Tuning a nanobody against a Bacillota carrier domain

The target was a carrier domain-containing protein from Bacillota, of which the sequence used here may be just one domain. The site was a mostly helical surface that mixed hydrophobic side chains with polar and acidic ones.

Target sequence: MFESIKEIIIKIKEDESLRSTLTPESDLINDVGLDSLQMINFILEIEDRFGVEIVYEDLDYNSLLSIERFIDFLNGMEKKIG

Starting nanobody (VHH) sequence: QVQLVESGGGLVQAGGSLRLSCAASGSIFSVHAMGWYRQAPGKQRDFLAVILRNGSAYYADSVKGRFTISRDNAKNTAYLQMNSLKVEDTAVYYCAALARSDKVQIYWGQGTQVTVSS

The predicted pose of the binder on its target:
Amino acid sequence: MFESIKEIIIKIKEDESLRSTLTPESDLINDVGLDSLQMINFILEIEDRFGVEIVYEDLDYNSLLSIERFIDFLNGMEKKIG
Amino acid sequence: QVQLVESGGGLVQAGGSLRLSCAASGSIFSVHAMGWYRQAPGKQRDFLAVILRNGSAYYADSVKGRFTISRDNAKNTAYLQMNSLKVEDTAVYYCAALARSDKVQIYWGQGTQVTVSS
Repeated sequence: MFESIKEIIIKIKEDESLRSTLTPESDLINDVGLDSLQMINFILEIEDRFGVEIVYEDLDYNSLLSIERFIDFLNGMEKKIG
Repeated sequence: QVQLVESGGGLVQAGGSLRLSCAASGSIFSVHAMGWYRQAPGKQRDFLAVILRNGSAYYADSVKGRFTISRDNAKNTAYLQMNSLKVEDTAVYYCAALARSDKVQIYWGQGTQVTVSS
């Protein structure tokens, strides 16, 4: 999951240097710096990649404070079909 | 494939109000979010507000309480009501949309100038 999430972040930020600097502890808001529209794009890419349905307003702010916490959020979700 | 057209910009005195509109058209499967950004001369483009398909809205701290974003899903149109305008609000205002045509991507408008005079 981490490597797939990393590739999506690099794509959205258009910044290949993130390939070497992103870690499971990287903060999506304060370190990566996804603004609200980039975050929504990120969520949609995650939905397509992992076959889940995420409602943006249901995301807990704390789940965005590291990629590892975001993975925990994804693992706690029930997968949606279609 | 998706075109965004902003309108409603112009010159306004400090303390005044403006309402911007942004209409999305073209080959649209879905519009997931619409937002507004601005860019002042010599500065980076700044996020202002975003509104989701379900009507939930989020704002940058610098405009919270003064700006209100809304959307009309039937028309794929977003609005930005700007109140209590200050000289530092002077910028080119850009509409953005996160929309699916054949794939999901961010589309940008051409921008509209807002000038706030003292």

The site comprised the target's helical residues Lys11, Ser36, Leu37, Gln38, Ile40, Asn41, Leu44, Glu45, Glu47, Asp48, Tyr56 and Glu57, plus Asp35 in a loop. Numbering runs sequentially along each chain and follows no antibody scheme. All structures and outcomes below were computed, so they are plausible predictions that no experiment has checked. In each round, a script made one or more swaps in the nanobody, and the variant was compared with the working design, meaning the best one so far.

The first round made Y58K+V104T, in the binder's CDR2 and CDR3 loops. The starting design could not be placed reliably on the target, so neither Tyr58 nor Val104 had known partners. The pair was predicted to be neutral. The variant was equally hard to place, and the starting sequence remained the working design.

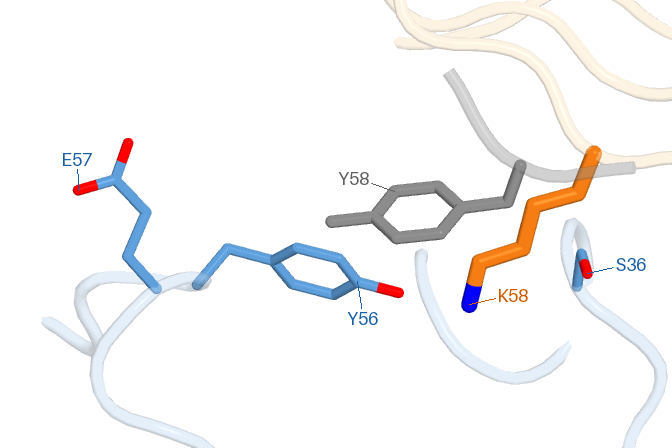
Y58K near target Ser36, Tyr56 and Glu57, with the old side chain gray, the new one orange and target residues blue, as in all the close-ups. Dashes in these pictures mark polar contacts in a single prediction; a bond that most other predictions lack is treated as absent in the text.

Round 2 tried L98V in CDR3, where Leu98 likewise had no assignable contacts. Predicted binding was stronger, and the swap was kept. The nanobody now settled into a defined position, with Val98 against target Leu37 and Asn41. Valine is hydrophobic but shorter than leucine, which probably let the loop sit close to the helix.

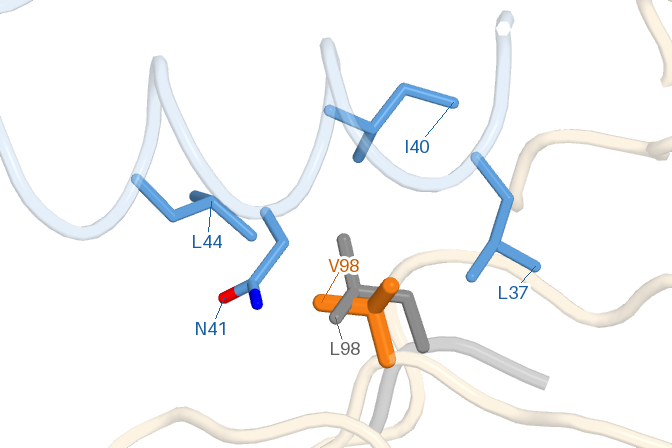
L98V with target Leu37, Ile40, Asn41 and Leu44.

Round 3 combined A96W+V98Y in CDR3. Binder Ala96 had rested on target Leu37, and Val98 on Leu37 and Asn41. The pair was predicted to be strongly deleterious and was dropped. No reliable binding arrangement remained. Two large aromatic rings probably crowded the space around Leu37, though their separate effects could not be told apart.

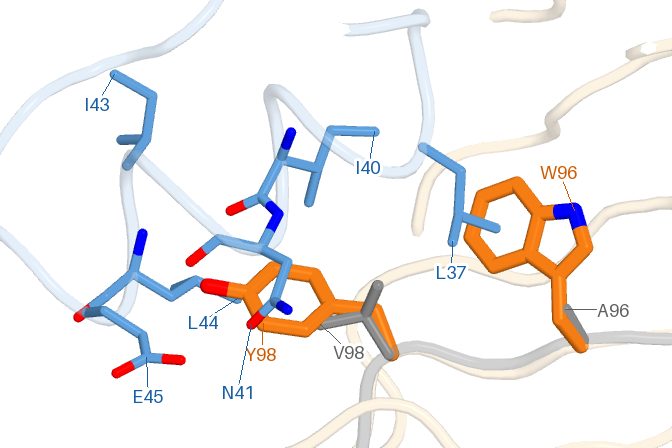
V98Y+A96W laid onto the earlier design's pose, near target Leu37, Ile40, Asn41 and Leu44.

Round 4 changed all three loops with H32K+Y58P+S101Y. Binder His32 had touched target Leu44, binder Tyr58 had lain against target Tyr56, and Ser101 had no steady partner. The set was predicted to stabilize the complex and became the working design. Lys32 stayed on Leu44, Pro58 met target Ser36, and Tyr101 found no lasting contact. Elsewhere, binder Tyr37 reached target Leu37, Val50 reached target Ile40, and Arg100 formed a salt bridge with target Glu47, while Ala96 eased away from Leu37. These scattered changes suggested that the nanobody had reseated itself, but no single swap could be credited.

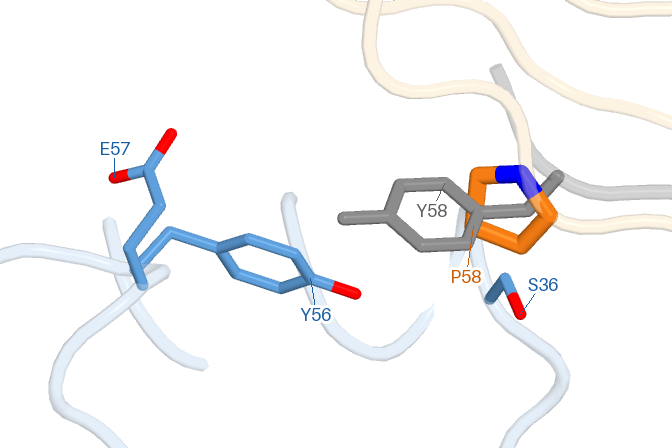
Y58P with target Ser36, Tyr56 and Glu57.

Round 5 made V98I+R100M. Binder Val98 had sat against target Leu37 and Asn41, while Arg100 had formed salt bridges with target Glu47 and Asp48. Predicted binding was much weaker, and the variant, which could no longer be positioned with confidence, was discarded. Methionine has no charge to offer those acids, and isoleucine adds bulk where valine had fitted. Either could have been responsible.

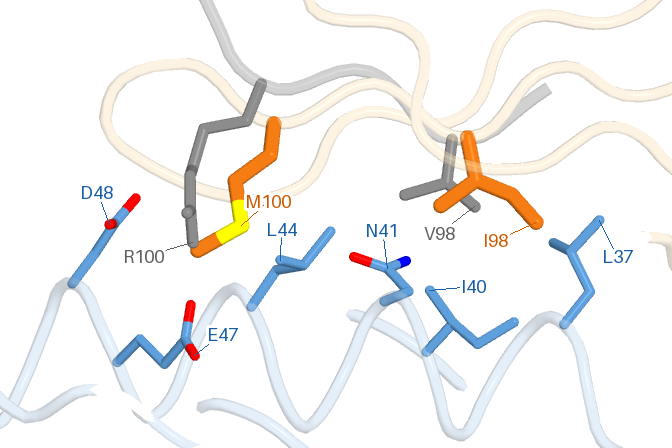
R100M+V98I laid onto the earlier design's pose, near target Leu37, Asn41, Glu47 and Asp48.

Round 6 tested V50P in CDR2, where valine had contacted target Ser36, Leu37 and Ile40. The swap was predicted to be deleterious and was not kept. Pro50 reached only Ser36, and binder Pro58 lost its own contact with that residue. Giving up the hydrophobic packing against Leu37 and Ile40 was the likely cost, and proline may also have distorted the backbone.

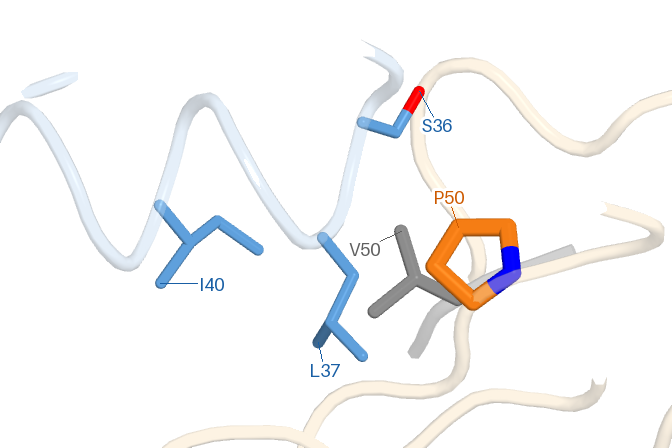
V50P with target Ser36, Leu37 and Ile40.

In round 7 the swap was A96Y, at an alanine that now only grazed target Leu37. It was predicted to destabilize the complex severely and was rejected. The model gave no dependable placement. Together with the tryptophan in round 3, this suggested that position 96 had no room for an aromatic ring. A residue that makes little contact can still need to be small.

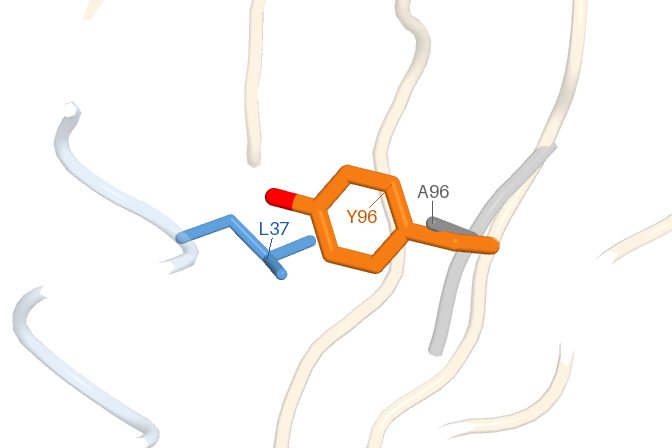
A96Y laid onto the earlier design's pose, beside target Leu37.

Round 8 introduced V50K+L52Y+R100K. Binder Val50 had covered target Ser36, Leu37 and Ile40, Leu52 had met target Ile40 and Tyr56, and Arg100 had paired with target Glu47 and Asp48. Predicted binding fell sharply, so the working design stood. With no trustworthy structure for the variant, the cause was uncertain. Lysine at 50 would put a charge against a greasy surface, tyrosine at 52 adds bulk, and lysine at 100 lacks arginine's broad hydrogen-bonding tip.

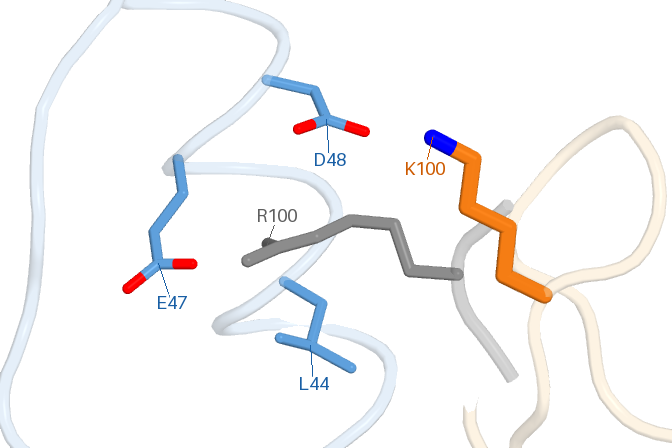
R100K laid onto the earlier design's pose, near target Leu44, Glu47 and Asp48.

Round 9 made G35E+R100K+K103R+V104A. Binder Gly35, in CDR1, had brushed target Leu37, and Arg100 had bridged to target Glu47 and Asp48. Lys103 had no regular partner, and Val104 had lain against target Asn41, Leu44 and Glu45. The set was predicted to be highly deleterious and was dropped. The binding geometry became uncertain. A glutamate beside Leu37, weaker salt bridges or lost packing at 104 could each have contributed.

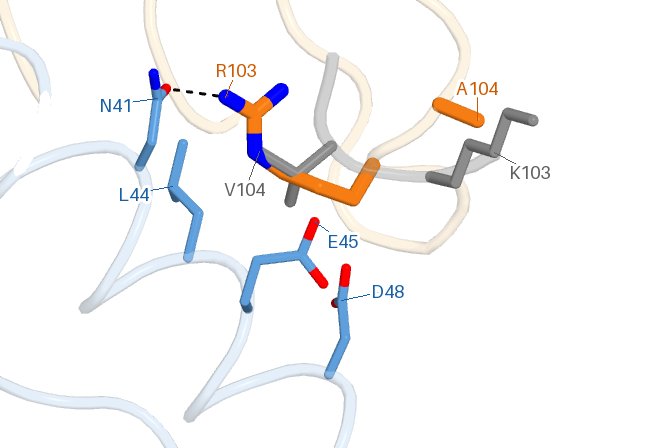
K103R+V104A with target Asn41, Leu44, Glu45 and Asp48.

Round 10 tried A33G+V50L+L52S+I106L. On the binder, Ala33 had touched target Ile40, and Val50 target Ser36, Leu37 and Ile40. Leu52 had touched target Ile40 and Tyr56, and Ile106 target Leu37. Predicted binding was weaker, and the swaps were set aside. Leu50 and Leu106 kept their predecessors' partners, but Gly33 only skimmed Leu37, Ser52 hardly reached Ile40, and Pro58 left target Ser36. Shrinking two side chains around Ile40 probably left it poorly covered, although neither swap was tested alone.

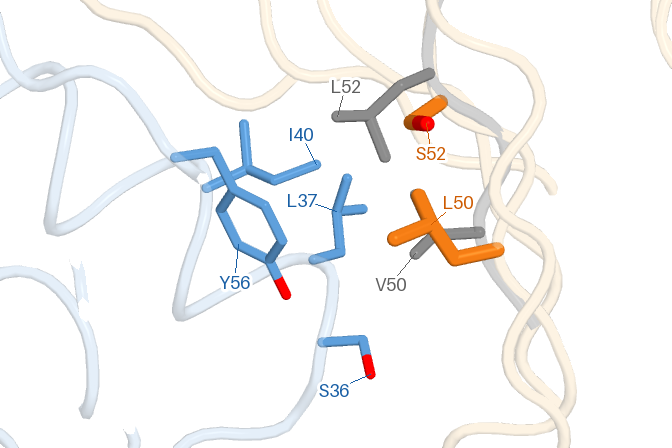
V50L+L52S with target Ser36, Leu37, Ile40 and Tyr56.

Round 11 made the single swap L52K, replacing the leucine that lay between target Ile40 and Tyr56. It was predicted to destabilize the complex greatly and was not carried forward. Lys52 still touched Ile40 but lost Tyr56, and binder Asn54 lost its hydrogen bond to target Glu57. A charged tip apparently suited this hydrophobic spot poorly, even with an acid nearby.

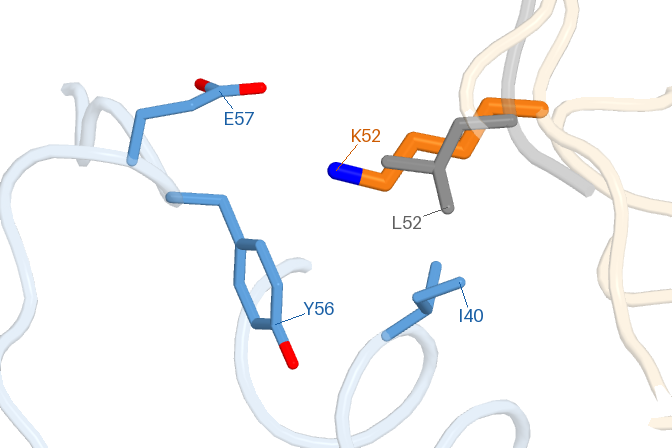
L52K with target Ile40, Tyr56 and Glu57.

Round 12 brought G35S+V98E+R100Y+V104L. Binder Gly35 had been at the edge of target Leu37, and Val98 against Leu37 and Asn41. Arg100 had paired with target Glu47 and Asp48, and Val104 had rested on target Asn41, Leu44 and Glu45. Predicted binding was far weaker, and the set was discarded. The nanobody had no convincing position on the target. Adding a negative charge and removing a positive one was probably unfavorable against this acidic helix, but the other swaps could also have mattered.

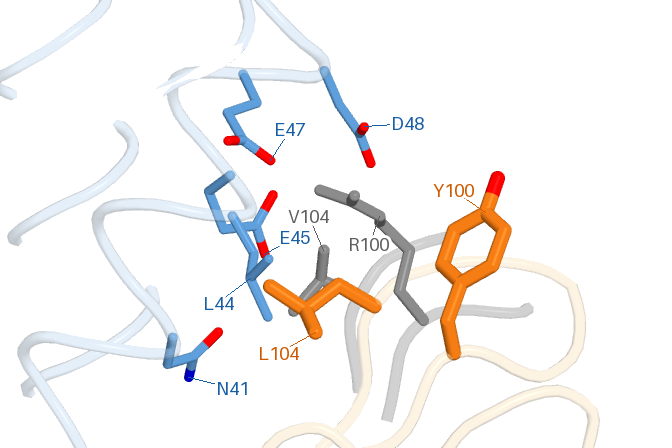
V104L+R100Y laid onto the earlier design's pose, near target Asn41, Leu44, Glu45, Glu47 and Asp48.

Round 13 made L52M+S56T in CDR2. Binder Leu52 had contacted target Ile40 and Tyr56, while binder Ser56 had no consistent partner. The pair was predicted to be beneficial and entered the working design. Met52 retained both neighbors, Thr56 hydrogen-bonded to target Glu57, and the framework's Phe47 came against target Leu37. Methionine is flexible like lysine but uncharged, so it plausibly preserved the hydrophobic fit while threonine added a polar link. Their individual shares remained unknown.

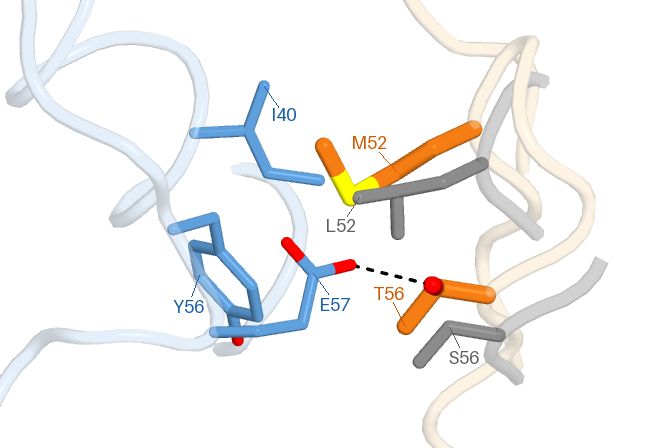
L52M+S56T with target Ile40, Tyr56 and Glu57.

Round 14 combined I28T+F29S+D102R+I106T. Binder Ile28 and Phe29 in CDR1 and Asp102 in CDR3 had no steady contacts, whereas Ile106 had leaned on target Leu37 and Asn41. The set was predicted to stabilize the complex, and all four swaps were adopted. Thr106 hydrogen-bonded to target Asn41, and Val104 gained a backbone hydrogen bond to target Lys11. The other three new residues still had no stable partners. Threonine's hydroxyl suited the asparagine amide, and Arg102 may have improved the overall charge match, but neither effect was isolated.

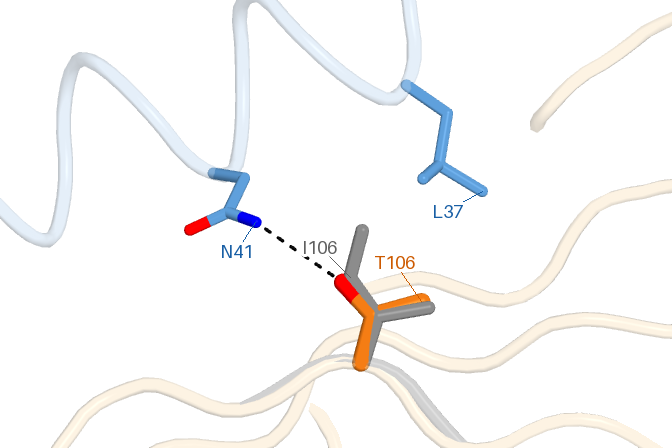
I106T with target Leu37 and Asn41.

Round 15 tested K32E+V98Q. Binder Lys32 had lain along target Leu44, and Val98 against target Leu37 and Asn41. The pair was predicted to be very deleterious and was dropped. The model could not settle on a binding arrangement. Glutamate may have been repelled by the acids near Leu44, and glutamine may have been too long and polar for valine's place.

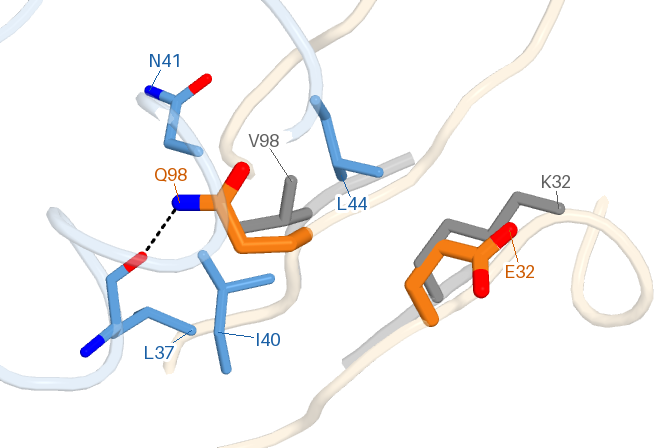
V98Q+K32E laid onto the earlier design's pose, near target Leu37, Ile40, Asn41 and Leu44.

Round 16 made A33I+P58H+V98M+R100N. Binder Ala33 had touched target Ile40, Pro58 target Ser36, and Val98 target Leu37 and Asn41. Arg100 had bridged to target Glu47 and Asp48 and hydrogen-bonded to the backbone of target Leu44. Predicted binding was much weaker, leaving the working design unchanged. No credible placement survived. Three side chains had grown at close contacts and the arginine's charge was gone, so several explanations were possible.

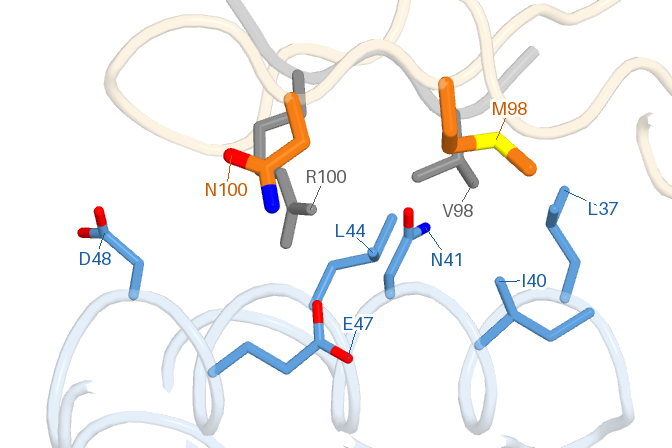
V98M+R100N laid onto the earlier design's pose, near target Leu37, Asn41, Glu47 and Asp48.

Round 17 tried V104L alone. Binder Val104 had nestled against target Asn41, Leu44 and Glu45, with a backbone hydrogen bond to target Lys11. The swap was predicted to destabilize the complex markedly and was rejected. Leu104 lost Asn41 but kept the rest. That small change did not fully explain so large an effect, though leucine branches farther from the backbone than valine and may have fitted less well.

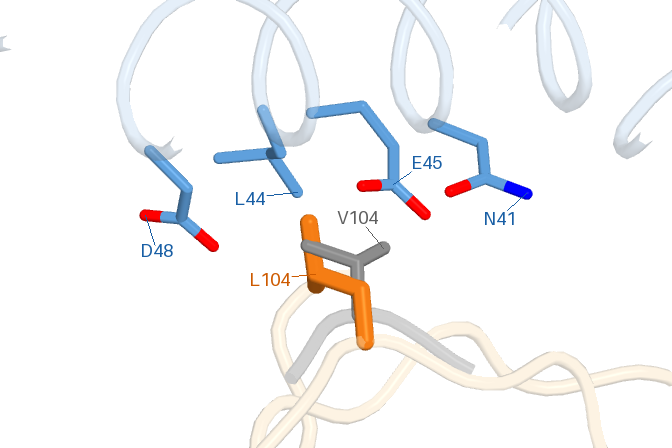
V104L with target Asn41, Leu44, Glu45 and Asp48.

Round 18 made V104I, again replacing the valine that contacted target Lys11, Asn41, Leu44 and Glu45. This swap was predicted to be neutral, and valine stayed. Ile104 reproduced all of those contacts. Isoleucine, like valine, branches at the beta carbon, next to the backbone, so that shape seemed to matter more than an extra carbon.

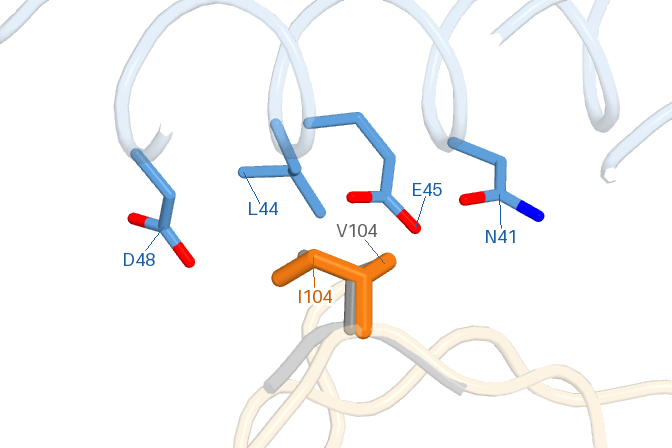
V104I with target Asn41, Leu44, Glu45 and Asp48.

Round 19 put V104A in place of the same valine, with its contacts to target Lys11, Asn41, Leu44 and Glu45. Predicted binding dropped steeply, and the swap was not kept. Ala104 held on to Leu44 and made a backbone hydrogen bond to target Asp48, but lost the other partners. Farther away, binder Phe47 left target Leu37 and binder Thr56 left target Glu57. Alanine was probably too small to support the loop, letting the whole nanobody shift.

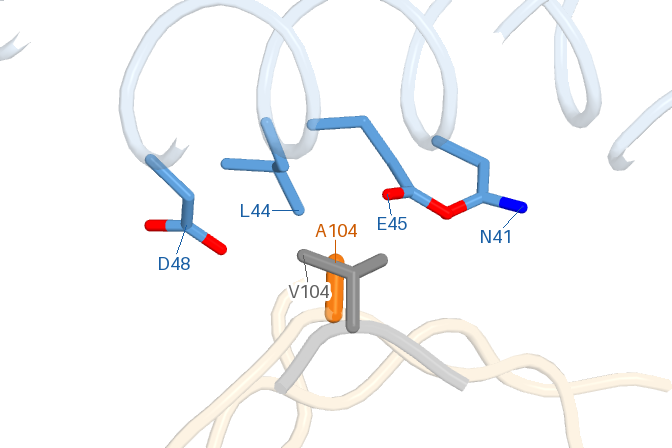
V104A with target Asn41, Leu44, Glu45 and Asp48.

The best design overall was the one from round 14, carrying I28T+F29S+H32K+L52M+S56T+Y58P+L98V+S101Y+D102R+I106T. Its predicted binding was far stronger than that of the start, although confidence in the modelled interface was only moderate.

Final nanobody sequence: QVQLVESGGGLVQAGGSLRLSCAASGSTSSVKAMGWYRQAPGKQRDFLAVIMRNGTAPYADSVKGRFTISRDNAKNTAYLQMNSLKVEDTAVYYCAAVARYRKVQTYWGQGTQVTVSS

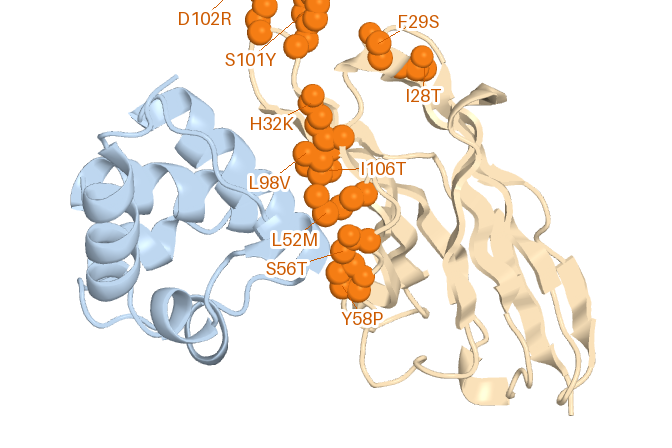
The whole final complex, with the target pale blue, the binder pale orange and the side chains that differ from the start as orange spheres.

The predictions favored a binder that closely covered the target's hydrophobic Leu37, Ile40 and Leu44. Binder Val98, Val50 and the framework's Tyr37 and Phe47 surrounded Leu37, while Ala33, Val50 and Met52 covered Ile40, and Lys32 and Val104 lay against Leu44. Compact hydrophobic residues suited positions 50 and 98, an uncharged hydrophobic chain such as methionine or leucine suited 52, and beta-branched valine or isoleucine suited 104. Position 96 appeared to need a small residue.

Around that core, the predictions favored polar partners: binder Arg100 for target Glu47 and Asp48, Asn54 and Thr56 for target Glu57, Thr106 for target Asn41, and Tyr37 for target Asp35. They argued against aromatic bulk at 96, proline at 50, lysine at 52, and leucine or alanine at 104. Every variant that replaced Arg100 or Val98, or added an acid at the interface, was also predicted to bind far more weakly. Those swaps always came with others, so the case for avoiding them was suggestive rather than firm.